Minibinder variants against a DUF3303 protein

The target was a DUF3303 domain-containing protein from Chloroflexota. Its site consisted of a helix face, the loop preceding it and part of a neighboring sheet.

Target sequence: MSYFHIMYTHTPEVCPGEPNSDPEKINALAKIYDNSKENNVKLHFFVANPTEHKMYLLLETDDYINIEKTIGHTKKLGSISITPVVDFQTMKELNS

Starting minibinder, 83 residues: SREEREREFSEILELLKIAVAGKREHAMFFLVMFFGSALKFYVDDNEKVKGRLVAFLEESLRKMKNPKKRASIKSLIEDVKAQ

Structure prediction before any mutation:
């Protein structure tokens, strides 16, 4: 199983939180929860820094294509950065 | 355990109810869709949890005027009921 850190960002001009924004933007972001469950992706956290217009996720899966299936639909709403990461605490426990 | 998950669900749902109280429609919609989708993870064939989540979503729907937002919440209700 591999861990992937996700940063999603959008420009202030297209913020889904703006009162006049298209409700489908919020629907698309909320669908990440459904997609993670449907594609056997463990979602460890899904948090936001609204001031910077950023969201951060940690996803765990054994097949990278499942990352695309989980969050790929949001690429038309903003920009996505995907970074493979490791859990040092788990690695330390295995090497003890 | 099932009891711990039910307790967690209850705490999150009550915080969500507080967070949406008095909010304008778009902010309420954001919270309902985001946390409502997250709370589906607690349903897992637990009819008590399912019923409480559906009840909250139906109450939220009654407060929603925008047709697209109403349709989104209706769809979420159907998803929860199907679990």
């Amino acid at each position: 199983m591999s861990y992937f850190h996700i940063m999603y960002t959008h420009t202030p001009e297209v913020c889904p939180g703006e009162p006049n924004s298209d409700p489908e933007k919020i629907n698309a972001l909320a669908k990440i929860y459904d997609n993670s469950k449907e594609n056997n992706v463990k979602l460890h956290f899904f948090v936001a820094n609204p001031t910077e217009h950023k969201m951060y996720l940690l996803l765990e899966t054994d097949d990278y294509i499942n990352i695309e299936k989980t969050i790929g639909h949001t690429k038309k709403l903003g920009s996505i950065s995907i970074t493979p990461v490791v859990d040092f605490q788990t690695m330390k426990e295995l090497n003890s | 355990s099932r009891e711990e998950r039910e307790r967690e669900f209850s705490e999150i749902l009550e915080l969500l109810k507080i967070a949406v109280a008095g909010k304008r429609e778009h902010a309420m919609f954001f919270l309902v869709m985001f946390f409502g989708s997250a709370l589906k993870f607690y349903v897992d064939d637990n009819e008590k949890v399912k019923g409480r989540l559906v009840a909250f979503l139906e109450e939220s729907l009654r407060k929603m005027k925008n047709p697209k937002k109403r349709a989104s919440i209706k769809s979420l209700i159907e998803d929860v009921k199907a679990q």

Binder helix 2 ran from the target loop at Pro16 to Pro23, past the nonpolar Ile26 and Leu29, to Tyr33, Asp34 and Lys37. Binder helix 4 added contacts alongside. All structures were modeled, and every binding outcome is a prediction drawn from them, not a measurement.

The first candidate swapped binder Ala38 to Arg, on helix 2, and was predicted to bind better. Both side chains rested against target Tyr33, but the longer arginine probably covered more of the ring, where a positive charge can also be favorable. This became the current lead.

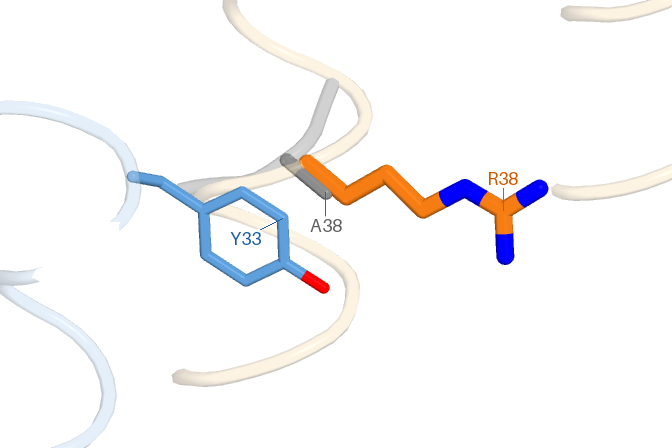
Binder Ala38 to Arg beside target Tyr33, with the old side chain gray, the new one orange and target residues blue. Here and below, any dashes link polar atoms that lie close in one sampled model; the text counts only contacts that most of the models share.

With binder Phe29 to Met, on helix 2, predicted binding was weaker than in the current lead. The phenylalanine had lain against target Pro23 and Ile26, while the variant could not be placed reliably. A flexible chain may have been a poor substitute for a flat ring. Phe29 stayed.

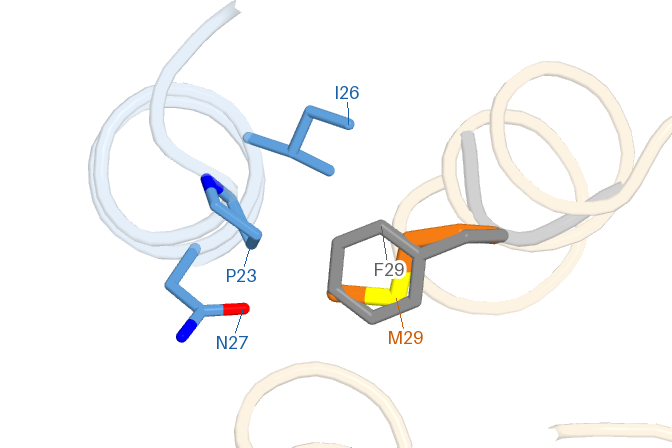
Binder Phe29 to Met, with target Pro23, Ile26 and Asn27.

Swapping binder Phe29 to Ile was predicted to destabilize the complex greatly. Again no dependable binding arrangement emerged. Isoleucine is nonpolar but shorter and branched, suggesting that target Pro23 and Ile26 called for a particular shape as well as hydrophobicity. The swap was dropped.

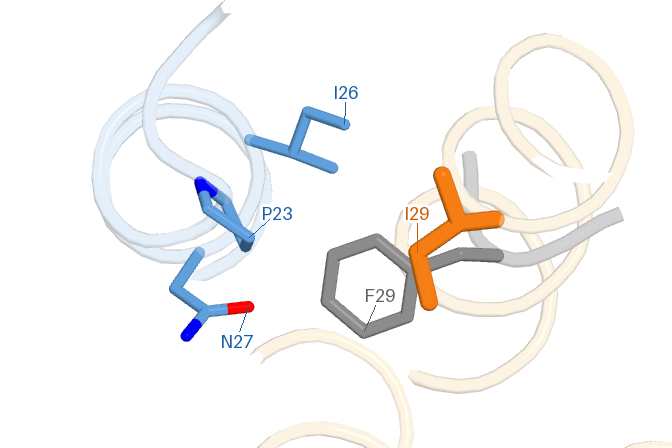
Binder Phe29 to Ile, with target Pro23, Ile26 and Asn27.

The candidate with binder Phe30 to Ile was expected to gain affinity. This helix 2 position still touched target Ile26, although binder His26 no longer did. The smaller side chain may have fitted more comfortably, but the contacts alone did not explain the gain. Ile30 joined Arg38 in the current lead.

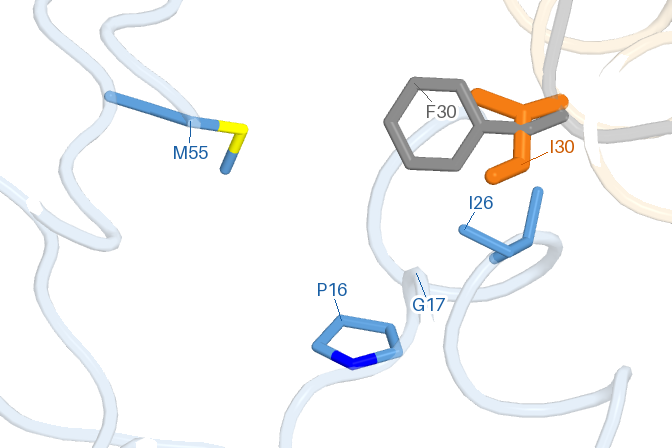
Binder Phe30 to Ile, with target Pro16, Gly17, Ile26 and Met55.

Binder Lys40 to His, on helix 2, was evaluated, and the prediction was strongly unfavorable. A salt bridge to target Asp34 became a hydrogen bond, and the mostly uncharged histidine presumably offered less attraction. Binder His26 also lost its packing against target Glu18, binder Phe41 its contact with target Asp34, and binder Ser72 its hydrogen bond to target Asn27. Lys40 was retained.

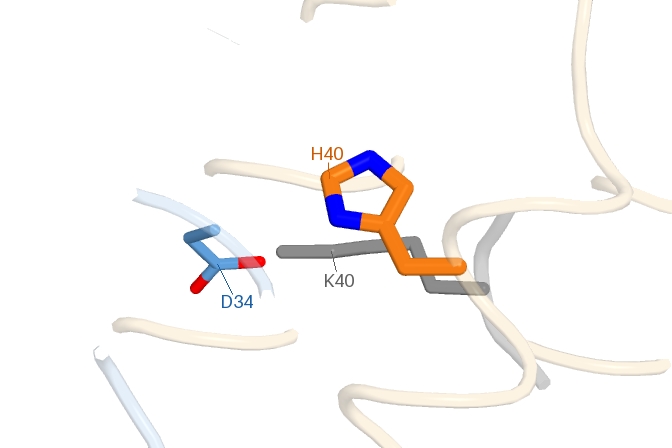
Binder Lys40 to His, with target Asp34.

For binder Phe29 to Val, the computed verdict was a large loss. The model could not settle how this candidate sat on the target. Valine probably could not span target Pro23 and Ile26 as the ring had, in keeping with the other nonaromatic swaps here. The current lead stood.

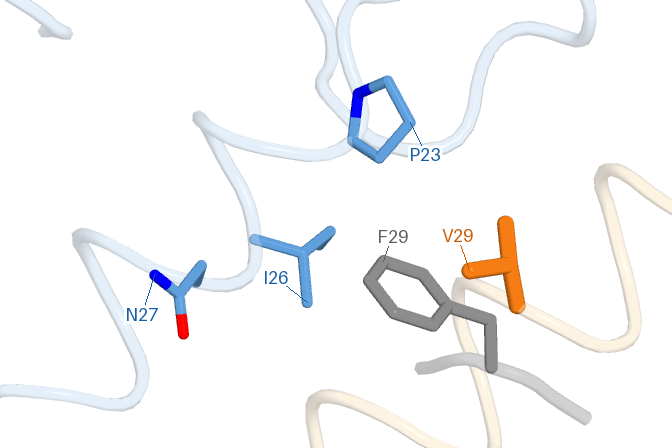
Binder Phe29 to Val, with target Pro23, Ile26 and Asn27.

The candidate with binder Met33 to Ser was predicted to bind worse. Methionine had reached from helix 2 onto target Ile26, whereas serine only grazed Ile26, Asn27 and Ala30. Binder Phe41 also lost contact with target Asp34. The short polar side chain likely left nonpolar surface uncovered, and Met33 stayed.

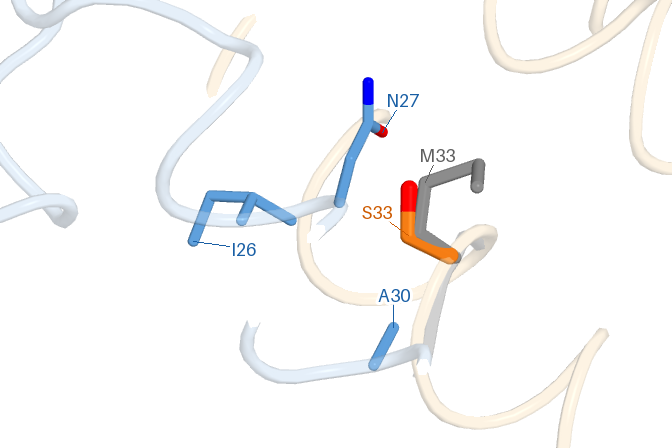
Binder Met33 to Ser, with target Ile26, Asn27 and Ala30.

With binder Phe41 to Leu, late in helix 2, modeled binding was stronger than in the current lead. Leucine kept the contacts with target Tyr33 and Lys37 and gave up Asp34, while binder Asp44, in the following loop, gained a salt bridge to target Lys37. Removing the ring may have made room for that pairing. Leu41 was carried forward.

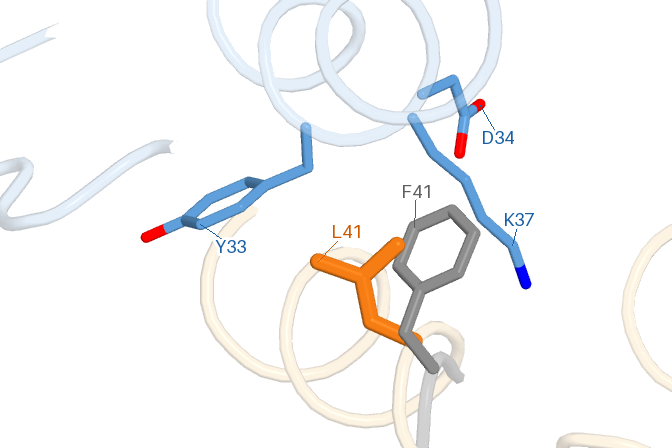
Binder Phe41 to Leu, with target Tyr33, Asp34 and Lys37.

Together, the binder swaps Met33 to Arg, Asp44 to Asn and Lys69 to Arg were predicted to destabilize the complex severely. Met33 had covered target Ile26, Asp44 had paired with target Lys37, and Lys69, on helix 4, had touched target Pro23. The new placement was too uncertain to read contacts from. A charge facing the nonpolar Ile26 was a plausible cause, but no swap was isolated and none was kept.

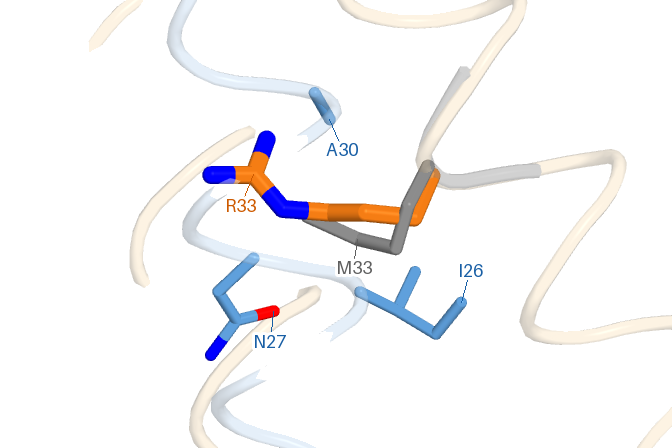
Binder Met33 to Arg, with the variant laid onto the earlier design's pose beside target Ile26, Asn27 and Ala30.

The candidate returning binder Ile30 to Phe was expected to lose affinity. Either residue touched target Ile26, and binder His26 regained its own contact there. This mirrored the earlier swap and showed that an added contact need not improve a prediction. Ile30 remained.

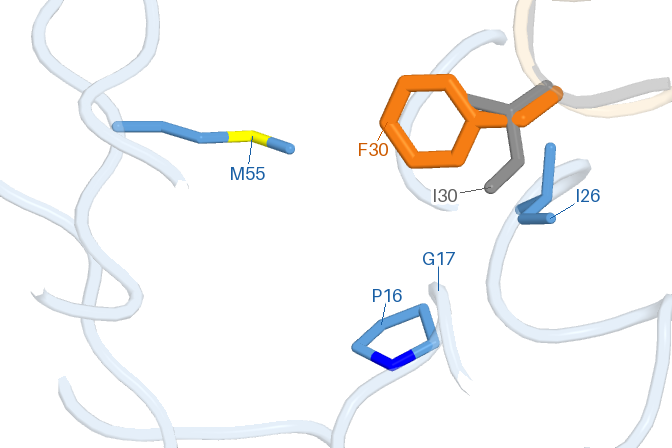
Binder Ile30 to Phe, with target Pro16, Gly17, Ile26 and Met55.

Binder Arg38 to Tyr was evaluated, and the computed call was unfavorable. Tyrosine still met target Tyr33, but binder Leu41 no longer did. A rigid ring may have crowded a surface that the flexible arginine could share. Arg38 was kept.

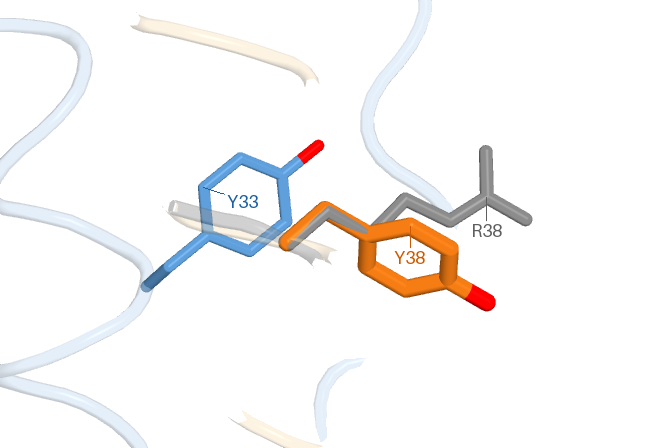
Binder Arg38 to Tyr, with target Tyr33.

For binder His26 to Tyr, Phe29 to Leu and Phe34 to Gly, all on helix 2, the predicted verdict was a large loss. His26 had hydrogen-bonded to the backbone of target Pro16 and Glu18, and Phe29 had covered target Pro23 and Ile26. Phe34 had nestled among target Ile26, Leu29, Ala30, Phe46 and Met55. No trustworthy complex emerged. Glycine removes side-chain packing and tends to loosen helices, but any of the swaps could have contributed. All were dropped.

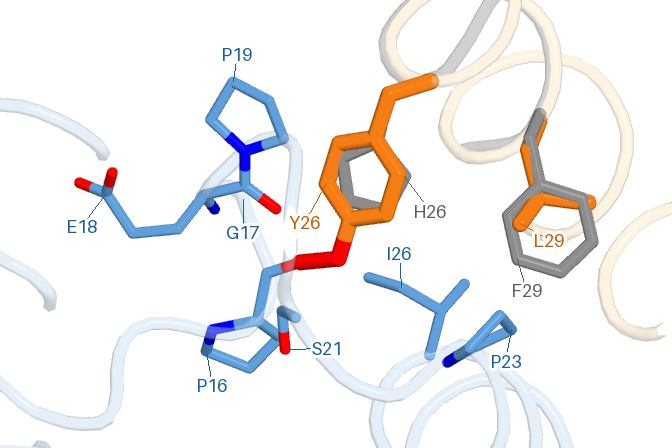
Binder His26 to Tyr and Phe29 to Leu, with target Pro16 through Pro19, Ser21, Pro23 and Ile26.

The candidate with binder Asp44 to Glu was predicted to bind about as well as the current lead. Glutamate kept the charge but made no lasting contact, so the salt bridge to target Lys37 disappeared. That loop pairing apparently mattered little, which cast doubt on it as the reason Leu41 had helped. Asp44 stayed.

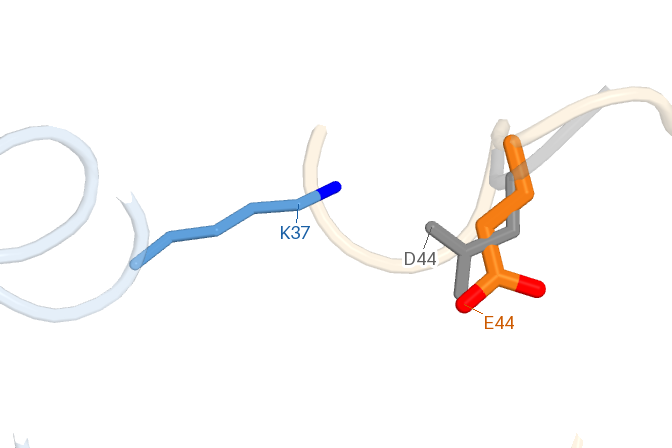
Binder Asp44 to Glu, with target Lys37.

With binder His26 to Asn, Ser37 to Gln and Leu41 to Ile, predicted binding was far weaker than in the current lead. Along helix 2, His26 had held the target loop, Ser37 had sat against target Ala30 and Tyr33, and Leu41 against target Tyr33 and Lys37. The variant's position on the target was unresolved. Asparagine may have been too short or glutamine too bulky, but the effects could not be separated. None was carried forward.

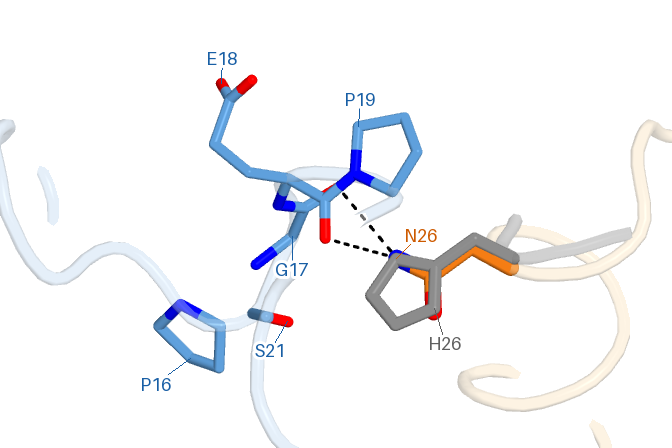
Binder His26 to Asn, with target Pro16 through Pro19 and Ser21.

The candidate with binder Phe34 to Ile was expected to keep roughly the affinity of the current lead. Isoleucine retained target Leu29 and Ala30 but no longer reached Ile26, Phe46 or Met55. The ring's wider reach therefore seemed dispensable as long as a nonpolar group stood there. The current lead was unchanged.

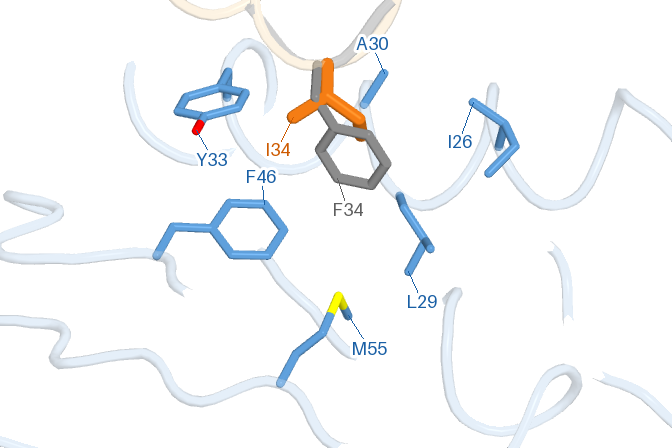
Binder Phe34 to Ile, with target Ile26, Leu29, Ala30, Tyr33, Phe46 and Met55.

Binder Lys40 to Glu was evaluated, and the prediction was strongly unfavorable. Lysine had formed a salt bridge with target Asp34, whereas the variant found no convincing placement. Setting one acid opposite another likely turned attraction into repulsion. As with histidine, the result pointed to a need for positive charge, and Lys40 stayed.

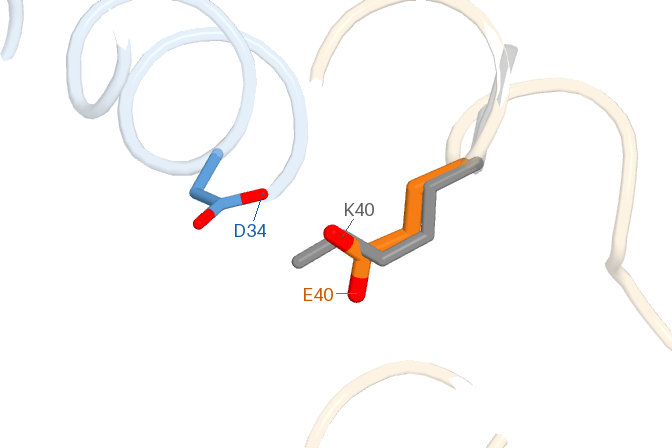
Binder Lys40 to Glu, with target Asp34.

For binder Leu15 to Glu, Leu16 to Ala and Phe34 to Met, the computed verdict was a gain. Positions 15 and 16, on helix 1, had no persistent contact with the target before or after. Met34 kept target Leu29, Ala30 and Phe46 while giving up Ile26 and Met55. Its flexible chain may have suited that patch, but the helix 1 swaps could have acted indirectly, so the credit could not be assigned. All three entered the current lead.

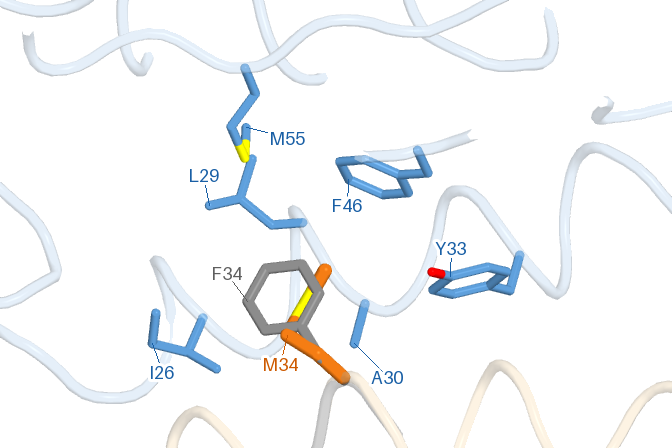
Binder Phe34 to Met, with target Ile26, Leu29, Ala30, Tyr33, Phe46 and Met55.

That candidate was the best overall and was predicted to bind far better than the start. It carried Leu15 to Glu, Leu16 to Ala, Phe30 to Ile, Phe34 to Met, Ala38 to Arg and Phe41 to Leu.

Final sequence: SREEREREFSEILEEAKIAVAGKREHAMFILVMMFGSRLKLYVDDNEKVKGRLVAFLEESLRKMKNPKKRASIKSLIEDVKAQ

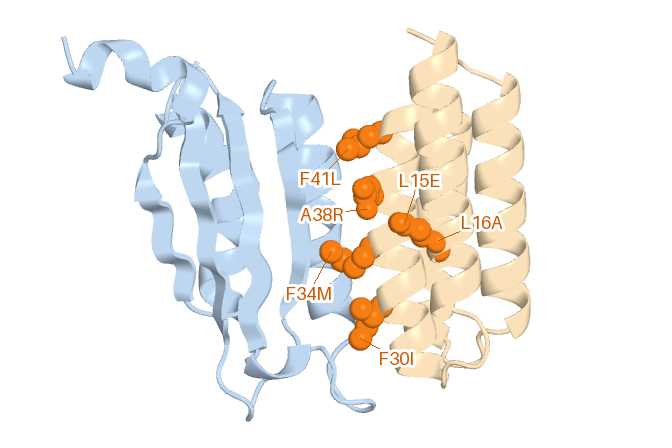
The whole final complex, with the target pale blue, the binder pale orange and side chains that differ from the start as orange spheres.

The predictions favored an interface carried by binder helix 2, with nonpolar cover over target Pro23 and Ile26. That meant an aromatic ring at binder position 29, isoleucine over phenylalanine at 30, and a long nonpolar chain at 33. Binder position 34, facing target Leu29 and Ala30, accepted several nonpolar shapes. Around target Tyr33 they favored binder Arg38 and Leu41, with positively charged Lys40 opposite target Asp34. Binder His26, hydrogen-bonded to the target loop, and the small Ser37 seemed worth keeping, though each was changed only alongside other swaps.

The predictions went most strongly against small branched side chains at binder position 29 and loss of the positive charge at 40. They also disfavored methionine at 29, serine at 33, and bulky aromatic rings at 30, 38 and 41.